Biochemist: The target is a bacterial nucleotidyltransferase, with this sequence: MNEQLEKFLKVLKILLKKLDGIDFALLGTFNLSLQGIEIIPGDLDLLTDDEGIEKISQIFKSTVAKEKEVGYKETQFQIEGIEVHVVSNKKNSLRPQNFKKHLVWIEKEGLKIPCMSLESELSFYQQAGREKDRGKVRLIQERLQKLK

The starting minibinder is: QLSMSELAEAVLSELRRRFPKHFDPKTGRPVNLSSEEGAKLFKEVAADFKPTEEEAEQLLARFLFRFYFPHQ

This is the structural model for those sequences.
């Protein structure tokens, strides 16, 4: 485990405490890393619902931006130099509407971490089709094949 | 008969054909086109493909997530 992973785990520990009672899940490259994919985490990304993003923004005094067409919401803030991005799960999102049914609980260094499944992450990246995510799709597919 | 991926690419191809000044010819990415304006144009073009309501919603989400929502 390298210094970057330790930094992310420290920030995640702060989040787990401060967000007690709020439903959320870990997304993105840090989630992929925790689930056994060799990838360098970029930001700390969280998925929640509309109620959760409002509560999180109140806790961290951050601004919620809303995309008008699909109702996607986001807020962002920093904890100890790590950028934290929070998005709400909205109808018409490429992510599962009921994200809690797609959780995998990862235990790491005494933390119990709610994570989106690799299958849900793969589905999102494949549907979005962003060029920057082509490597992620390949890595997730390889990881899922090994777990069979 | 088209998969959602095939339909999404067909709509995007037609969008670029109709509004070439709004897309970089090398990358195919929107230029000088806000997410709100892009969504409007995308919906207009997508309607010609006669999608179901659910298909239209999914097509729009794919377009916006691909080009305008970089943090996911």

Structural biologist: All structures and outcomes here are computed predictions, not measurements.

Biochemist: The first round is Arg62Phe, in the binder's third helix, where the arginine rests against the target's Leu94 and Gln127. Which way does binding move, if at all?

Structural biologist: Predicted binding deteriorates, so the starting design remains the running best. The variant has no reliable placement on the target. I would infer that a rigid, uncharged ring is a poor substitute for a flexible side chain with a positive tip.

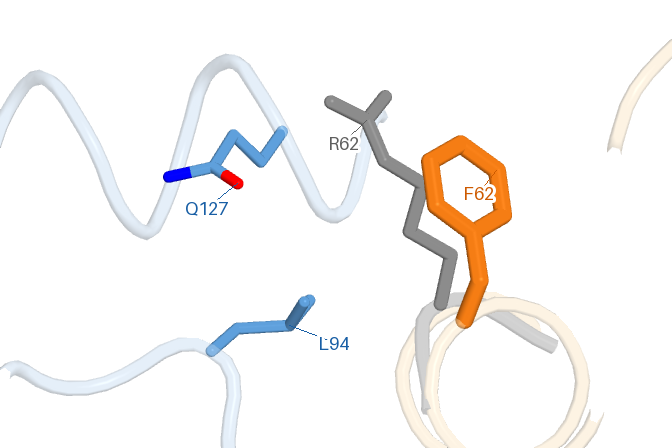
Binder change Arg62Phe, with the old side chain gray, the new one orange, and target residues Leu94 and Gln127 blue. These views use one predicted model apiece and draw its polar contacts as dashes; the discussion ignores those that don't recur across predictions.

Biochemist: In the same helix, Leu64 lies against the target's Glu69. Is binding stronger or weaker with Leu64Glu?

Structural biologist: Much weaker, by prediction, and no convincing complex emerges. The change puts a negative charge beside a target glutamate, so repulsion is a likely cause, along with the loss of leucine's nonpolar surface.

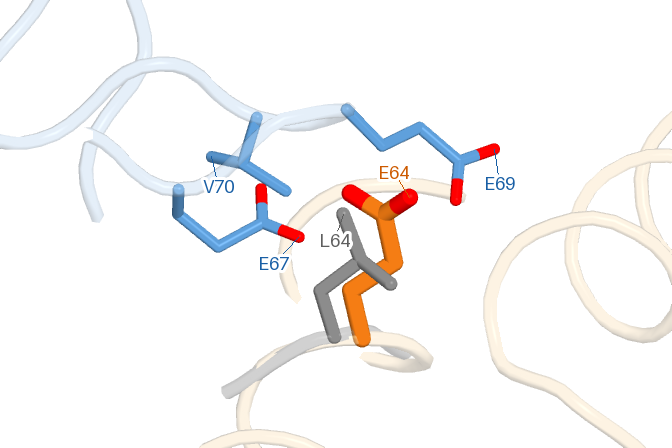
Binder change Leu64Glu with target residues Glu67, Glu69 and Val70.

Biochemist: Phe65, also in that helix, contacts the target's Leu94 and Phe124. Does Phe65Val raise, lower or preserve binding?

Structural biologist: It is predicted to preserve it, and the running best keeps phenylalanine. Valine still reaches both partners, which suggests that a smaller hydrophobic group suffices. Elsewhere, binder Arg62 gains a hydrogen bond to the backbone of target Gln127, while the binder's tail loses contact with target Val70 and Val87.

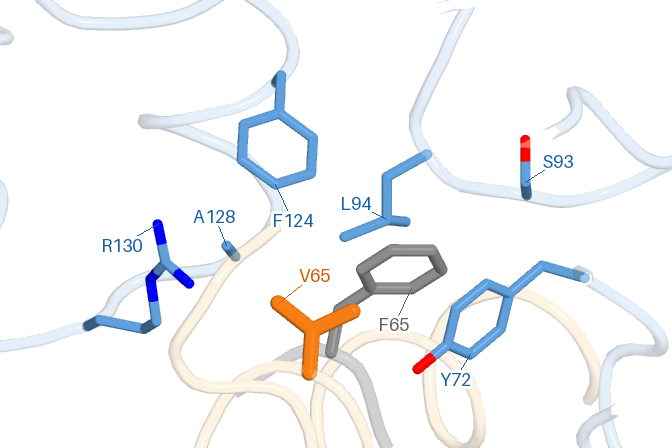
Binder change Phe65Val with target residues Tyr72, Ser93, Leu94, Phe124, Ala128 and Arg130.

Biochemist: Its helix neighbor Arg66 sits against the target's Gly129. Does binding go down with Arg66Met?

Structural biologist: Yes, modelled binding goes down. The bound arrangement is too uncertain to read contacts from. Methionine is also long and flexible, so the missing positive charge may be what matters.

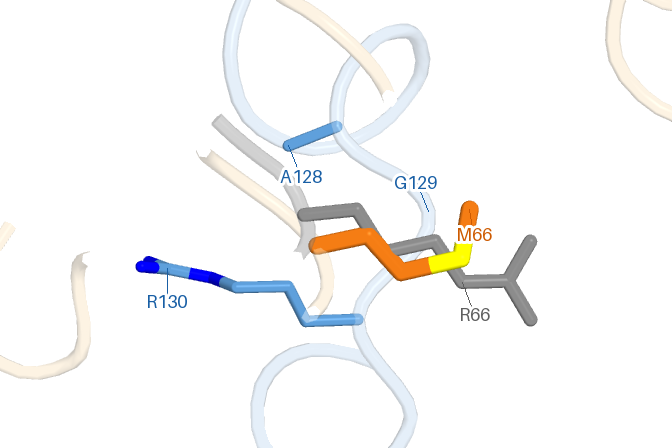
Binder change Arg66Met with target residues Ala128, Gly129 and Arg130.

Biochemist: Back to binder Arg62, beside target Leu94 and Gln127. If we swap in Arg62Asp, does the binder hold on any differently?

Structural biologist: Yes, it is expected to hold less well, and it finds no dependable docking position. With both an aromatic and a short acidic replacement falling behind, arginine's combination of reach and charge seems useful here.

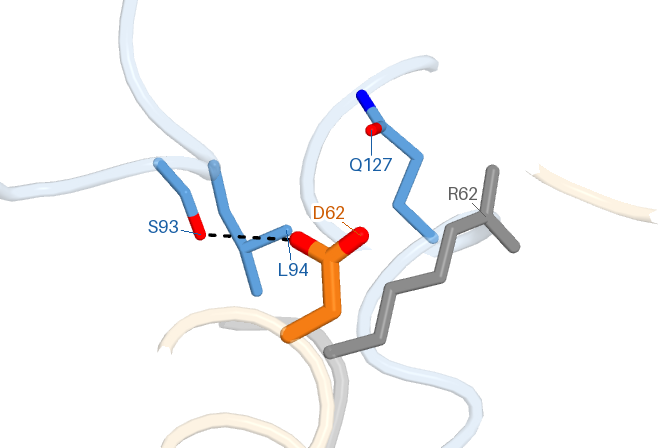
Binder change Arg62Asp with target residues Ser93, Leu94 and Gln127.

Biochemist: Earlier in the third helix, Glu57 touches the target's Asn92. Should Glu57Thr be considered a downgrade from the running best?

Structural biologist: No, the prediction is essentially a lateral move, and it is not carried forward. Threonine still meets Asn92, so that contact apparently needs no charge. Binder Gln58 loses its hydrogen bond to target Gln127, and binder Arg66 eases away from target Gly129, without evident cost.

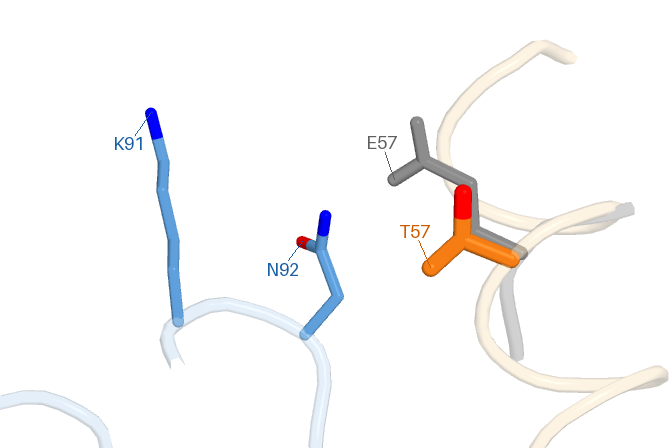
Binder change Glu57Thr with target residues Lys91 and Asn92.

Biochemist: Leu60, in the same helix, only grazes the target's Glu69. In which direction does Leu60Ile take binding?

Structural biologist: Predicted binding improves, and this becomes the running best. Isoleucine makes fuller contact with Glu69. It branches closer to the backbone than leucine does, which may place the same nonpolar bulk more snugly against the glutamate's carbon chain.

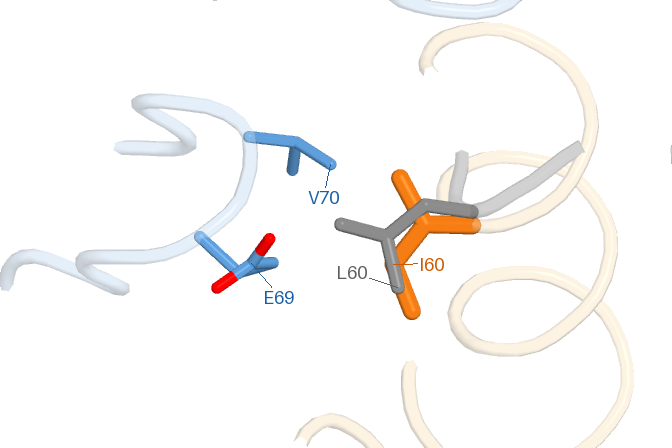
Binder change Leu60Ile with target residues Glu69 and Val70.

Biochemist: With Ile60 in place, the next round is Phe65Ser, replacing the ring that contacts target Leu94 and Phe124. Stronger or weaker?

Structural biologist: Weaker in the prediction. Serine merely brushes the target's Leu94, Ala128 and Arg130. Since valine is tolerated, the likely problem is that serine is too small and polar to cover this hydrophobic patch.

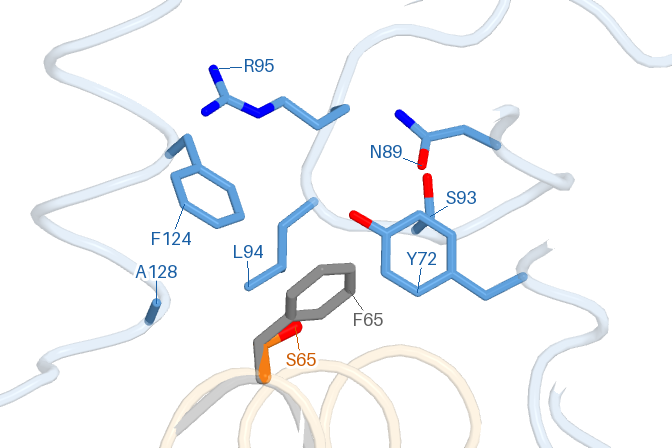
Binder change Phe65Ser with target residues Tyr72, Asn89, Ser93, Leu94, Arg95, Phe124 and Ala128.

Biochemist: In the binder's tail loop, Phe69 lies against target Glu67, Val70 and Tyr72, and makes a backbone hydrogen bond to target Arg130. Does Phe69Met raise, lower or preserve binding?

Structural biologist: It preserves computed binding, so Phe69 stays. Methionine keeps those contacts except the one with Val70, and binder Glu57 and Arg62 gain hydrogen bonds to target Asn92 and Gln127, respectively. A sizeable nonpolar side chain seems adequate even without a ring.

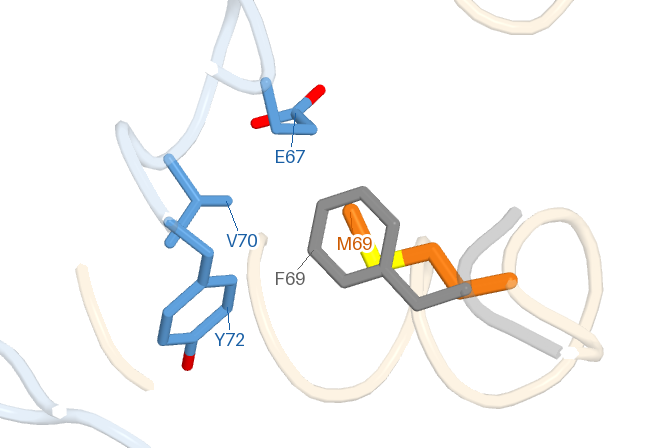
Binder change Phe69Met with target residues Glu67, Val70 and Tyr72.

Biochemist: Arg62Phe comes up again, now alongside Ile60, with the arginine still against target Leu94 and Gln127. Does binding drop?

Structural biologist: Yes, it is predicted to drop sharply, again without a trustworthy bound structure. Ile60 evidently does not make up for the arginine, though no contacts are available to explain the larger penalty.

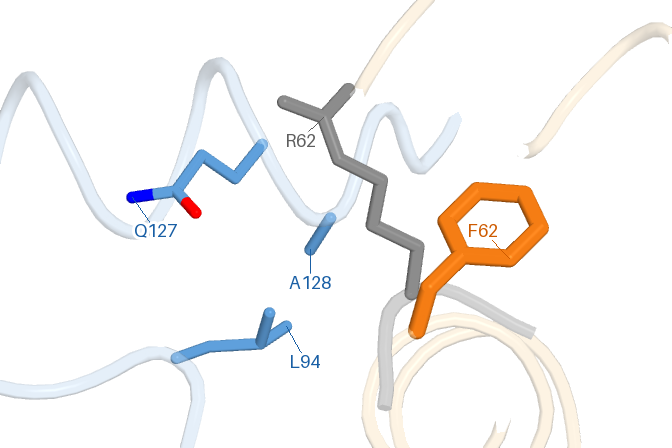
Binder change Arg62Phe with target residues Leu94, Gln127 and Ala128.

Biochemist: Pro70, in the binder's tail, has a backbone hydrogen bond to the target's Lys132. Does Pro70Asp alter the binder's hold?

Structural biologist: Yes, the modelled hold is far better, making this the running best. Aspartate keeps the backbone bond and adds a salt bridge to Lys132, which probably drives the gain. Removing proline's constraint may also help the tail settle: binder His71 now touches and hydrogen-bonds to target Tyr72. Binder Phe65 also reaches target Ala128.

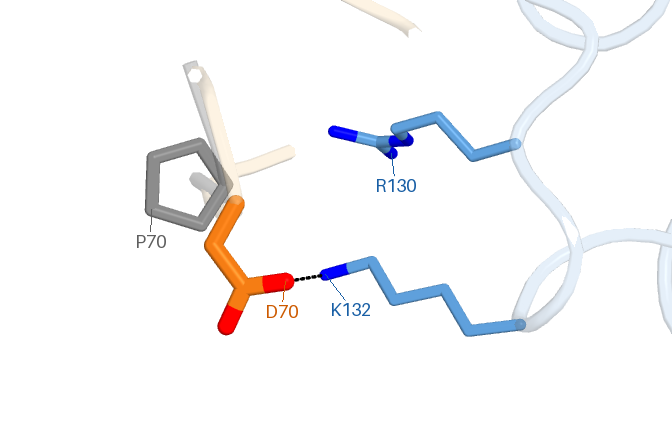
Binder change Pro70Asp with target residues Arg130 and Lys132.

Biochemist: On that design, Phe69His replaces the tail ring that meets target Glu67, Val70 and Tyr72. Is it a downgrade?

Structural biologist: Yes, a predicted downgrade. Histidine keeps Glu67, Tyr72 and the backbone bond to target Arg130, and adds a hydrogen bond to Tyr72, but loses Val70. Binder His71 loses its backbone bond to Arg130, and binder Gln72 parts from target Leu27 and Tyr125. Methionine also loses Val70 without harm, so I suspect that polarity here unsettles the tail.

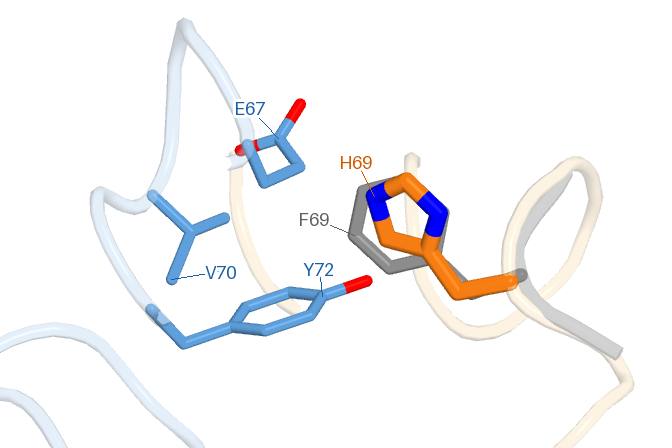
Binder change Phe69His with target residues Glu67, Val70 and Tyr72.

Biochemist: Next is Arg66Lys, at the helix position resting on target Gly129. Does binding shift in either direction?

Structural biologist: No real shift is predicted, and the running best keeps arginine. Lysine forms a hydrogen bond to the backbone of Gly129. Set beside the methionine result, that suggests a positive, hydrogen-donating tip suits this site.

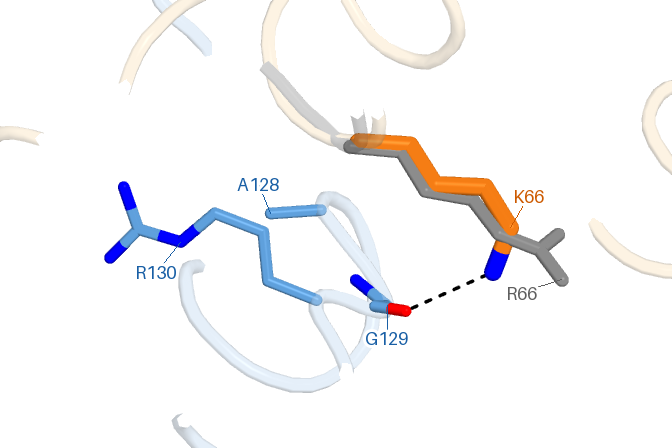
Binder change Arg66Lys with target residues Ala128, Gly129 and Arg130.

Biochemist: Phe69Asp puts an acid in place of the binder ring contacting target Glu67, Val70 and Tyr72. Is that stronger or weaker?

Structural biologist: Far weaker, as modelled. Aspartate hydrogen-bonds to Tyr72 and adds a salt bridge to target Arg130 while keeping the backbone bond, but the ring's packing is gone. Binder His71 also loses its contacts with both those residues. The new polar bonds probably cannot repay the lost nonpolar contact, and nearby Glu67 may repel the acid.

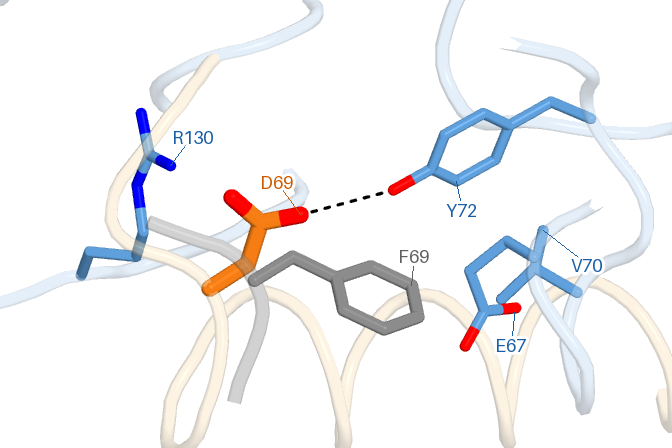
Binder change Phe69Asp with target residues Glu67, Val70, Tyr72 and Arg130.

Biochemist: In the running best, Phe65 touches target Tyr72, Ser93, Leu94, Phe124 and Ala128. Does Phe65Trp raise, lower or preserve binding?

Structural biologist: It raises predicted binding and joins the running best. Tryptophan keeps Leu94, Phe124 and Ala128, and trades Tyr72 and Ser93 for target Arg130. Its larger ring plausibly covers the hydrophobic patch better, in keeping with valine being tolerated and serine falling short.

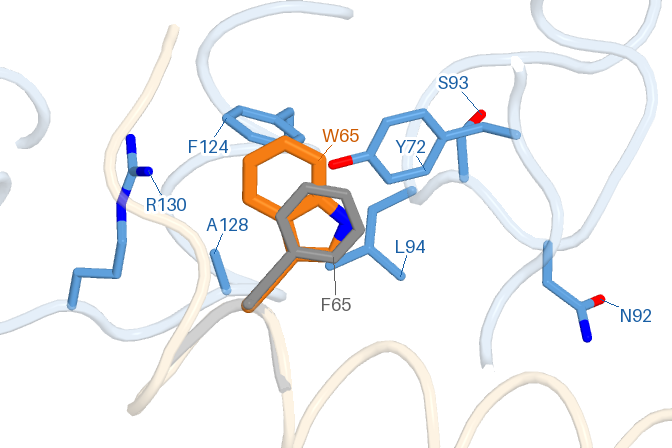
Binder change Phe65Trp with target residues Tyr72, Asn92, Ser93, Leu94, Phe124, Ala128 and Arg130.

Biochemist: Beside that tryptophan, binder Arg66 now only skims target Ala128, Gly129 and Arg130. With Arg66Tyr, does the binder hold on any differently?

Structural biologist: Yes, its predicted hold is far poorer. Tyrosine settles against Gly129 and Arg130, and binder Trp65 and Gln72 gain contact with target Tyr72 and Val87, respectively. However, binder Arg62 loses its hydrogen bond to target Gln127, His71 its packing with target Tyr72, and Gln72 its contact with target Phe124. As with methionine, losing the positive charge may be costly, and the ring may also displace its neighbors.

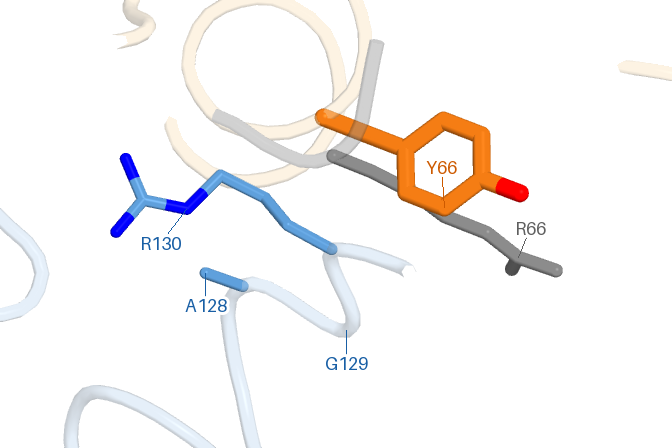
Binder change Arg66Tyr with target residues Ala128, Gly129 and Arg130.

Biochemist: Which design comes out best overall?

Structural biologist: Leu60Ile + Phe65Trp + Pro70Asp, which has a confidently modelled interface and is predicted to bind far better than the start. Its sequence is: QLSMSELAEAVLSELRRRFPKHFDPKTGRPVNLSSEEGAKLFKEVAADFKPTEEEAEQLIARFLWRFYFDHQ

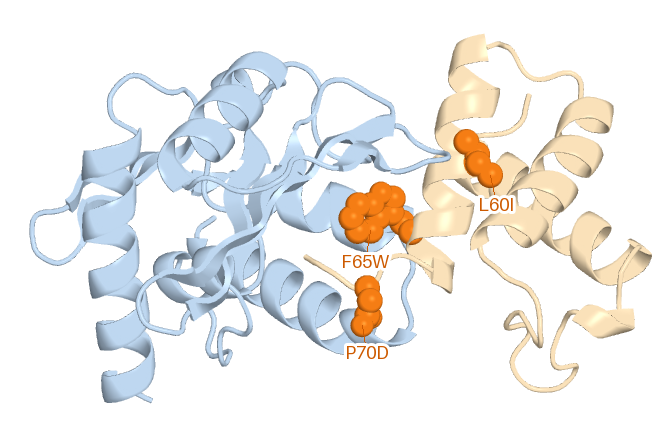
The whole final complex, with the target pale blue, the binder pale orange, and the side chains from Leu60Ile + Phe65Trp + Pro70Asp as orange spheres.

Biochemist: So what does this target want from a binder?

Structural biologist: The predictions favor an interface carried by the binder's third helix and tail. Position 65 needs a hydrophobic side chain over target Leu94 and Phe124, with tryptophan the best of those tried. Position 69 suits phenylalanine or methionine against target Tyr72, and position 70 favors aspartate paired with target Lys132. In the helix, they also favor isoleucine at 60, leucine at 64, arginine at 62, and arginine or lysine at 66, while 57 accepts glutamate or threonine.

Other modelled contacts remain untested. Binder Glu36 and Lys43 form salt bridges with target Lys68 and Glu69, and binder His71 and Gln72 hydrogen-bond to target Tyr72 and Arg95, respectively.

On the binder, the predictions argue against acids at 62, 64 or 69, serine at 65, histidine at 69, and uncharged replacements at 62 or 66. An added polar bond looks useful where it leaves the surrounding fit intact, and a poor trade where it costs hydrophobic packing.